# Side-chain swaps in a nanobody against a CoA-binding protein

The target is a CoA-binding protein from a Crocinitomicaceae bacterium.

Target sequence: MNLAKKNTVLVLGASPNFNRYSYRAVTELNQQNYDVTAVGRRNGDINGIKIHQTIPTAQYDIITVYLNVQNQRLYEQKLIQLKPKRIILNPGAENPSFEKLAHKNGIEVIVACSLVMLSLRNFELKL

Starting nanobody, numbered sequentially along the chain: QVQLVESGGGLVQAGGSLRLSCAASGRLREFIAIGWFRQAQGKEREFVATISSFSDSTYYTNSVKGRFTISRDDATNTVYLQMNSLKPEDTAIYYCAASITFSILLYNSERYYAYWGQGTQVTVSS

Predicted starting complex, target first:
């Protein structure tokens, strides 16, 4: 039997601190049955989801970013190489120069709060 | 449940002014972009203006720059479109639209607005 799989989501800037928005995003994505990969600086676990310190080689449909602009610079070329369908820059992660670069490479970039999108069951809006 | 209700449309002579209002049943701060589109008879719906909650920046289509002003009032859950120096070509149904996303390159695309009002008619006579 072949079960339909939800989109694969990378959370970039994940934290094992349950007070952080990225922790809550990983939790909520998992609860809504997304295939979630978490990447952050610290090793750890978010409700059974391992936090990787480097981006695993995989296809990701959506990448949601919880990094400020300075920390994003380390990932910008890799994010373009990954060619997701969409990159979401959460509050505090706004990066107009990266938005323009990614769009030139055929990657849709939006500014949005992933938790708001998830609470409204609209995380995949027009994907 | 989110509802957007436009008001303030009507008939006005060229050179006149109207102010459109868009009242939201939810909190405006949950929307990253709230804007206005318009559709003239027999035409495709086109972007008019939007206001972003992240930067409080406003964006306008070229044909309305300097004549139209978009603003918001979070206390009354309302977005306004002040339309001055109206021309017959401004005649259209005006729709309020809201999005939980924003793009600095695609803010004028209706595909990013998930919530829409019913529209209000603006008619500008010569």
């Amino acid at each position: 039997m072949n079960l339909a799989k939800k989109n694969t989501v990378l959370v970039l800037g994940a934290s094992p601190n349950f007070n952080r928005y990225s922790y809550r995003a990983v939790t909520e994505l998992n609860q809504q049955n997304y295939d979630v990969t978490a990447v952050g600086r610290r090793n750890g676990d978010i409700n059974g989801i391992k936090i990787h310190q480097t981006i695993p080689t995989a296809q990701y449909d959506i990448i949601t970013v919880y990094l400020n602009v300075q920390n994003q610079r380390l990932y910008e070329q890799k994010l373009i190489q990954l060619k997701p369908k969409r990159i979401i820059l959460n509050p505090g992660a706004e990066n107009p120069s990266f938005e323009k670069l990614a769009h030139k490479n055929g990657i849709e970039v939006i500014v949005a709060c992933s938790l708001v999108m998830l609470s409204l069951r609209n995380f995949e809006l027009k994907l | 449940q989110v509802q957007l209700v436009e008001s303030g449309g009507g008939l006005v002579q060229a050179g006149g002014s109207l102010r459109l209002s868009c009242a939201a049943s939810g909190r405006l701060r949950e929307f990253i972009a709230i804007g206005w589109f318009r559709q003239a008879q027999g035409k495709e719906r086109e972007f008019v203006a939007t206001i972003s909650s992240f930067s409080d920046s406003t964006y306008y289509t070229n044909s309305v720059k300097g004549r139209f002003t978009i603003s918001r009032d979070d206390a009354t859950n309302t977005v306004y479109l002040q339309m001055n120096s109206l021309k017959p070509e401004d005649t259209a149904i005006y729709y309020c639209a809201a999005s939980i996303t924003f793009s600095i390159l695609l803010y004028n695309s209706e595909r990013y607005y998930a919530y829409w009002g019913q529209g209000t008619q603006v008619t500008v006579s010569s």

All structures and binding outcomes here were predicted by computation, and none was measured.

## Trial 1: F54V+R111M

F54V+R111M was disfavored by the calculation, so the starting design remained the template, the best design so far. In that design, Phe54 in CDR2 lay against the target's Pro91 and Val111. Arg111 in CDR3 formed a salt bridge with target Glu108 and a hydrogen bond to the Lys126 backbone, although it sat near the like-charged Arg86. The variant could not be placed reliably on the target, and either the lost ring or the lost charge may have been responsible.

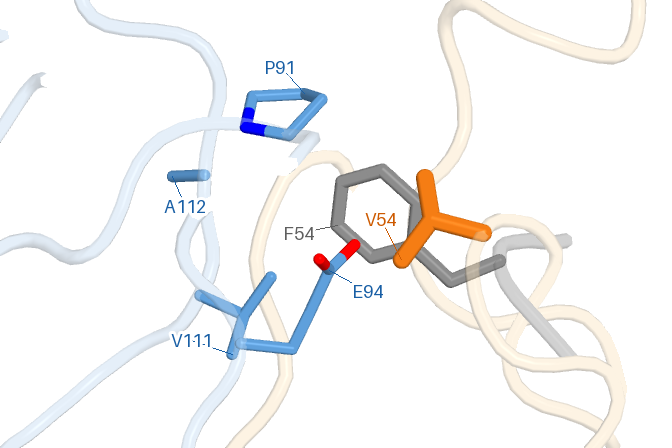
F54V beside target Pro91, Glu94, Val111 and Ala112, with the old side chain gray, the new one orange and target residues blue. Throughout, dashed lines are the polar contacts of just the one model drawn; only those that persist from model to model count as bonds in the text.

## Trial 2: R111S

R111S alone was predicted to diminish binding and was dropped. Again no dependable binding arrangement emerged. Serine is short and uncharged, so the starting design probably relied on the arginine's reach to target Glu108 and Lys126.

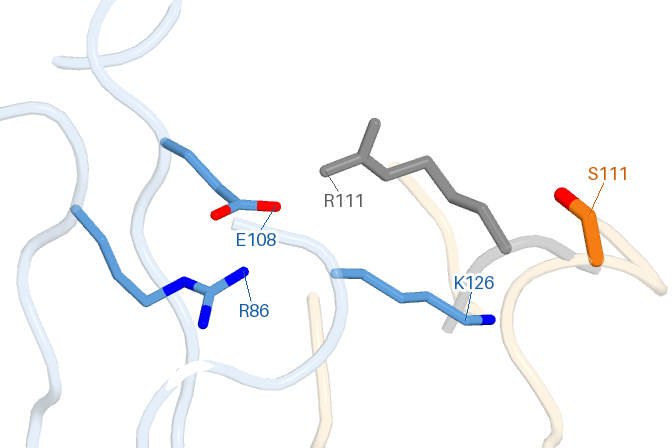
R111S near target Arg86, Glu108 and Lys126.

## Trial 3: A114Q

The CDR3 swap A114Q was computed to be favorable and became the template. Alanine had only grazed Leu125 in a target loop, whereas glutamine rested against it, and the nanobody's Ile100 gained contact with the same leucine. Glutamine has a polar tip, but its methylene groups probably helped cover this nonpolar surface.

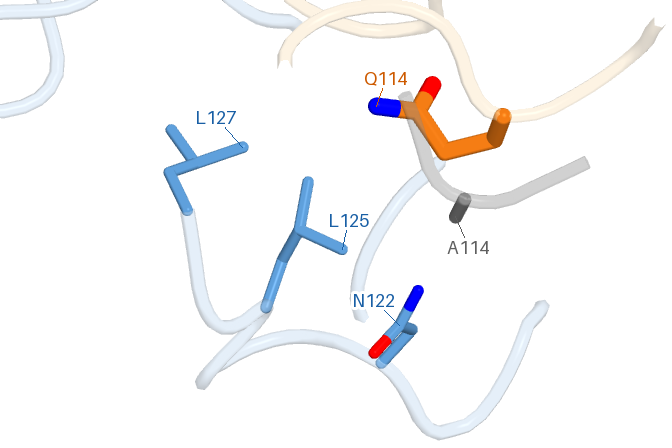
A114Q with target Asn122, Leu125 and Leu127.

## Trial 4: I104V+L105F

I104V+L105F was predicted to be severely damaging, and the template stood. Both CDR3 positions faced a target helix. Ile104 had packed against Glu99 and made a backbone hydrogen bond to it, but valine hardly reached that residue. Phe105 kept leucine's contacts with Lys100 and His103 and added Glu99. Elsewhere, the nanobody's Ile100 gained target Met117 while its Tyr112 lost Leu127. Shortening residue 104 may have loosened the hold on the helix, though the pair did not separate the two effects.

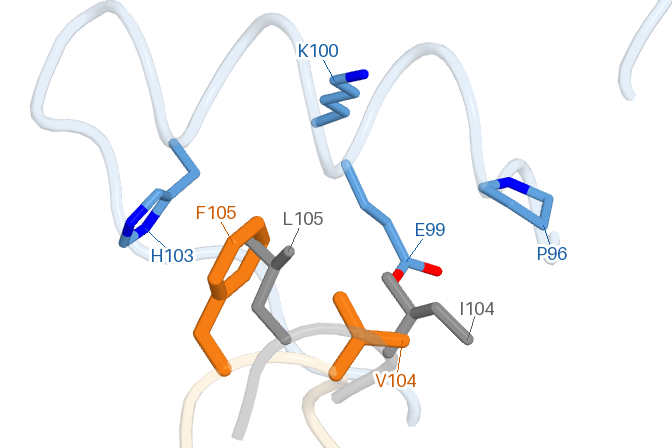
I104V+L105F against target Pro96, Glu99, Lys100 and His103.

## Trial 5: I104R

The calculation disfavored I104R, which was not kept. Arginine replaced isoleucine's packing and backbone hydrogen bond with a salt bridge to target Glu99. The nanobody's Thr101 also gained Leu125, and its Arg111 regained a salt bridge with Glu108. These gains did not explain the outcome, although exposed ion pairs often yield little because water competes for both charges.

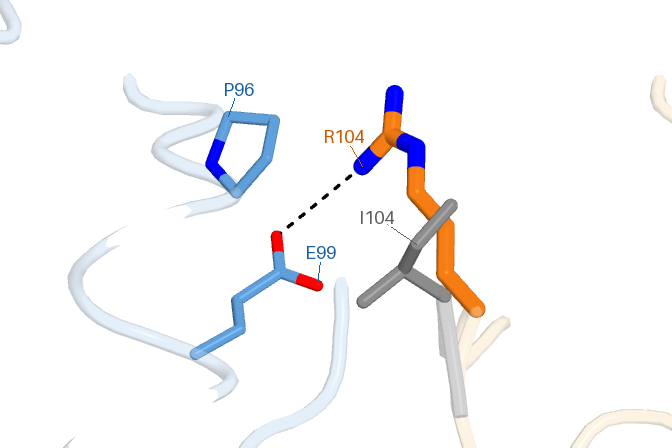
I104R beside target Pro96 and Glu99.

## Trial 6: R27L+F54W

R27L+F54W was computed to be unfavorable, leaving the template unchanged. Residue 27 in CDR1 had no lasting target contact in either form. Trp54 extended phenylalanine's contact with target Pro91 to Val111, Ala112 and Cys113, and the nanobody's Ile100 picked up Met117. Broader contact thus brought no predicted benefit. The bulky indole may have fitted awkwardly, or the cost may have come from exposing a leucine at 27.

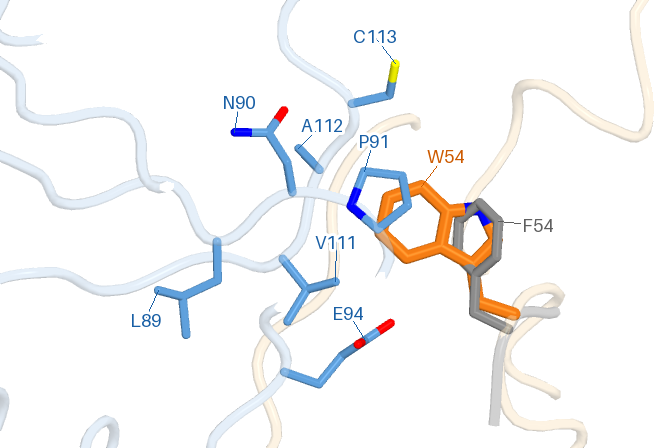
F54W among target residues including Pro91, Val111, Ala112 and Cys113.

## Trial 7: I32M+L106Y

I32M+L106Y was predicted to boost binding, and both swaps entered the template. In CDR1, Ile32 had touched the target's Ala112, while the longer, flexible methionine also reached Pro91 and Val111. In CDR3, Leu106 had lacked a steady partner, whereas tyrosine lay against target His103 and hydrogen-bonded to it. Either gain could have outweighed the contacts lost by the nanobody's Phe54, Leu105 and Tyr112, with Pro91, Lys100 and Leu127 respectively.

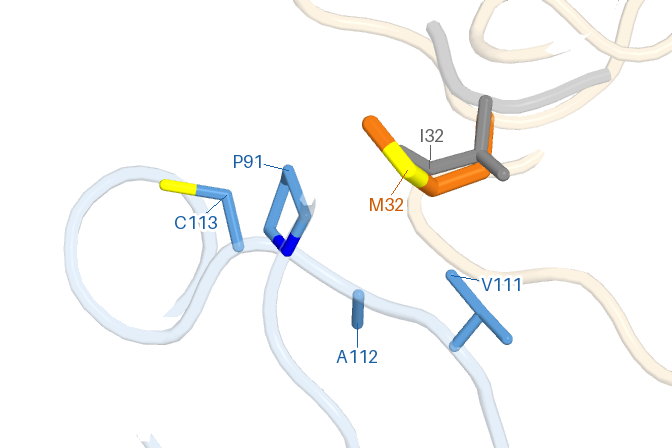
I32M with target Pro91, Val111, Ala112 and Cys113.

## Trial 8: T101V+L105F

The calculation favored T101V+L105F, which became the next template. Valine resembles threonine in shape but carries a methyl in place of the hydroxyl, which plausibly suited the nonpolar pocket facing this CDR3 position. It kept target Ile110, Ala112 and Leu125 and added Leu127. Phe105 spread across Glu99, Lys100 and His103, where leucine had met only the histidine. The nanobody's Tyr112 recovered Leu127, although Tyr106 lost its hydrogen bond to His103.

L105F had also appeared in trial 4, so the large setback there probably reflected I104V or the different surroundings.

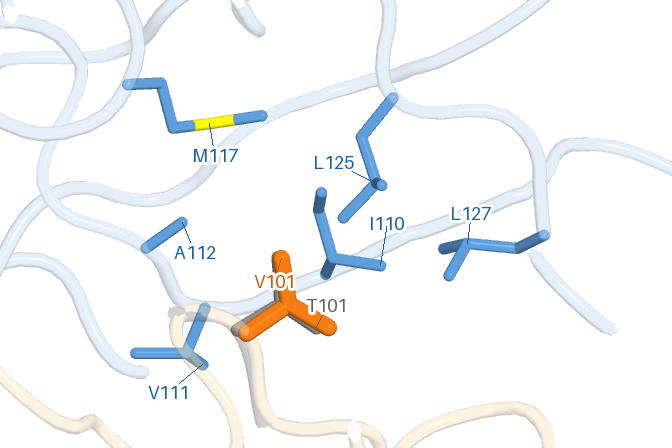
T101V among target Ile110, Val111, Ala112, Met117, Leu125 and Leu127.

## Trial 9: E30Q+I104V

E30Q+I104V was predicted to be damaging and was set aside. Residue 30 in CDR1 only brushed target Val116, before and after. Ile104 had leaned on Glu99 and Lys100, but valine kept just a faint contact with Glu99, and the nanobody's Ile100 again gained Met117. The same retreat had occurred in trial 4, suggesting that valine was too short here, although it was never tested alone.

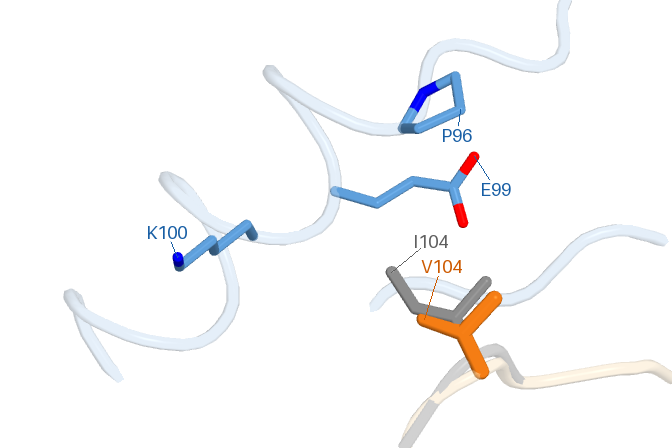
I104V facing target Pro96, Glu99 and Lys100.

## Trial 10: V101L+F105Y

V101L+F105Y was disfavored by the calculation, and the template was retained. Leu101 kept target Leu127 and gained Met117 but gave up Ile110, Ala112 and Leu125. Tyr105 held Lys100 and His103 but lost Glu99. The nanobody's Ile100 and Gln114 also parted from Leu125, and Tyr106 from His103. Such widespread losses suggested that one or both larger side chains had displaced CDR3.

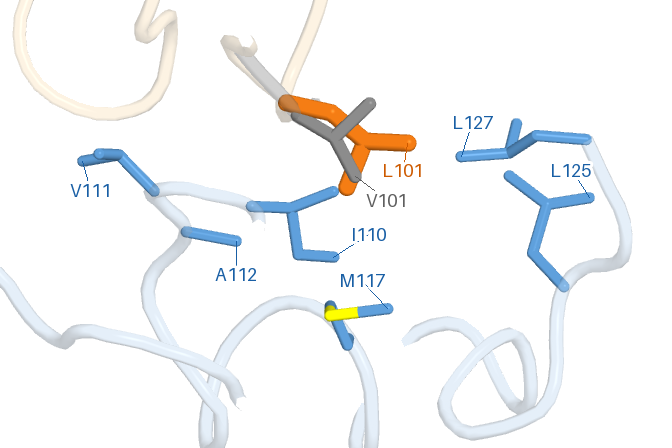
V101L with target Ile110, Val111, Ala112, Met117, Leu125 and Leu127.

## Trial 11: E30D

E30D was predicted to be tolerated, with essentially no change, and was not adopted. Aspartate sat more closely against target Val116 than glutamate had. A carboxylate offers little to a nonpolar side chain, which may be why the closer approach made no difference.

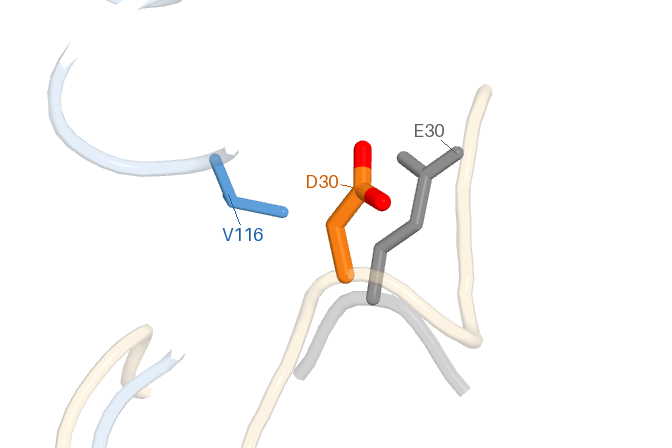
E30D next to target Val116.

## Trial 12: E30G+I104R

E30G+I104R was predicted to be advantageous, and the pair was carried forward. Gly30, like glutamate, only skimmed target Val116. Arg104 lay along Pro96 and Glu99, where isoleucine had met Glu99 and Lys100, and the nanobody's Val101 gained Met117.

In trial 5, this arginine had formed a salt bridge and been disfavored. Here it served as a packing surface in a template that had since changed. Its new setting may have suited it, or glycine may have helped by removing a charge or freeing CDR1.

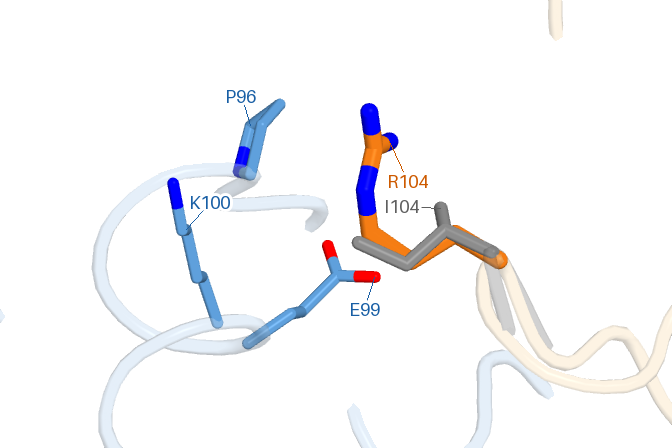
I104R with target Pro96, Glu99 and Lys100.

## Trial 13: S52A+S109R

S52A+S109R was computed to be neutral, so the template stayed as it was. Neither residue 52 in CDR2 nor residue 109 in CDR3 touched the target consistently, with either side chain. The nanobody's Tyr112 lost its hydrogen bond to target Glu108 without an evident net cost.

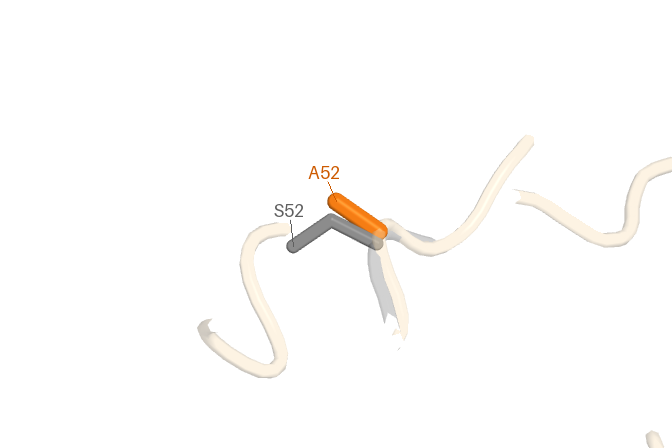
S52A, with no target residue close enough to be drawn.

## Trial 14: M32K+F102M

M32K+F102M was predicted to diminish binding sharply and was discarded. Lys32 kept target Ala112 but lost methionine's contacts with Pro91 and Val111, plausibly because a charged tip suited that nonpolar patch poorly. Met102 in CDR3 preserved the hydrogen bond between its backbone and that of target Val111, although the missing ring may have helped shape the loop.

The nanobody's Val101 also lost Met117 and Leu127, and Gln114 lost Leu125. New contacts from Ile100 to Met117, and from Tyr106 to His103 and Glu108, evidently did not compensate.

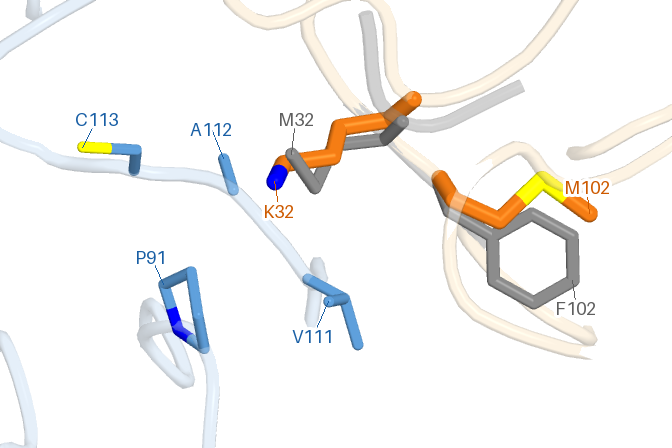
M32K+F102M near target Pro91, Val111, Ala112 and Cys113.

## Trial 15: F105L+R111K

F105L+R111K was computed to be unfavorable and was not carried forward. Leucine retained only target His103 from the helical surface that Phe105 had covered, and the neighboring Tyr106 lost its contact with that histidine. Lys111 rested on target Leu127, just as arginine did in the template. The contacts therefore pointed to the missing ring as the likelier cause.

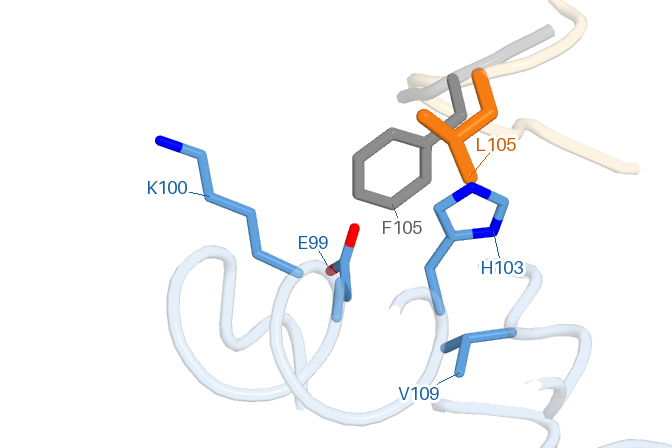
F105L with target Glu99, Lys100, His103 and Val109.

## Trial 16: L28H+R111E

The calculation found L28H+R111E about as favorable as the template, which was kept. In CDR1, His28 maintained leucine's contact with target Leu120 and added Val116. Glu111 scarcely reached target Leu127, and the nanobody's Arg104 lost Glu99. Tolerance of a charge reversal suggested that Arg111 mattered less here than in the starting design, although a gain at 28 could have masked a loss.

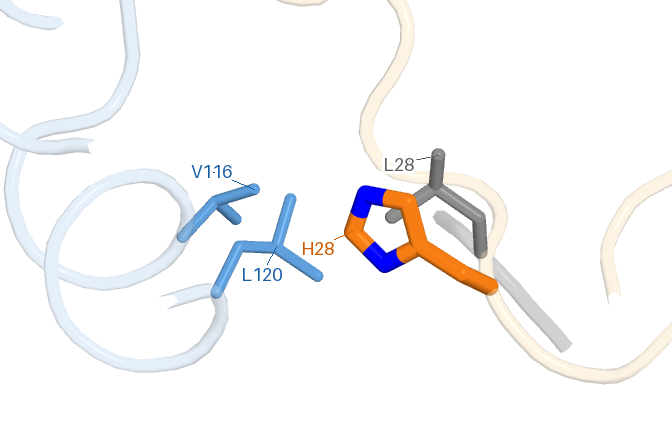
L28H beside target Val116 and Leu120.

## The final design

The best design came from trial 12 and carried E30G+I32M+T101V+I104R+L105F+L106Y+A114Q. The calculation favored it strongly over the starting nanobody and modelled its interface with confidence.

Final sequence: QVQLVESGGGLVQAGGSLRLSCAASGRLRGFMAIGWFRQAQGKEREFVATISSFSDSTYYTNSVKGRFTISRDDATNTVYLQMNSLKPEDTAIYYCAASIVFSRFYYNSERYYQYWGQGTQVTVSS

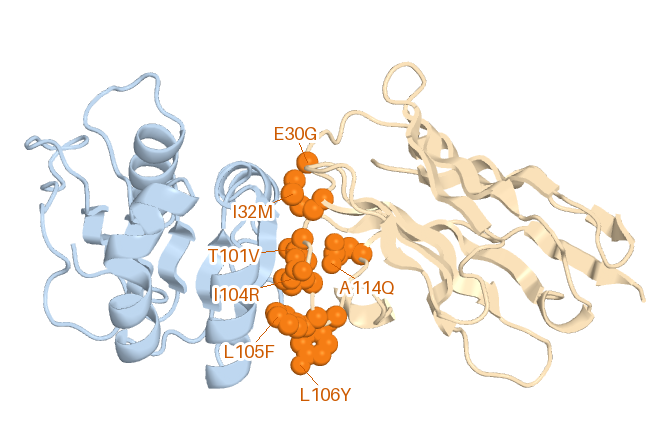
The final complex, with the target pale blue, the nanobody pale orange and side chains that differ from the start as orange spheres.

## What the predictions favor

The predictions favor a largely nonpolar fit around the target strand from Glu108 to Cys113. The nanobody's Phe102 hydrogen-bonded to target Val111 through its backbone. Beside it, compact Val101 sat among Ile110, Ala112, Met117, Leu125 and Leu127, while flexible, uncharged Met32 covered Pro91, Val111 and Ala112. Phe54 added a ring against Glu94 and Val111.

On the target helix from Pro96 to His103, the preferred side chains were long at nanobody position 104 and aromatic at 105 and 106, with arginine at 104 favored only in the later template, alongside Gly30. On the target's other side, the nanobody's Leu28 and Ile100 covered Leu120, Ile100 and Gln114 met Leu125, and Arg111 and Tyr112 lay against Leu127. Tyr112 also hydrogen-bonded to Glu108.

The calculations argue against valine at nanobody position 104, lysine at 32, leucine at 101 or 105, and valine or tryptophan at 54, though each was tested with a second swap. They also caution against removing Arg111 while it bridges to target Glu108. An added salt bridge or a wider contact patch was not in itself enough to improve predicted binding.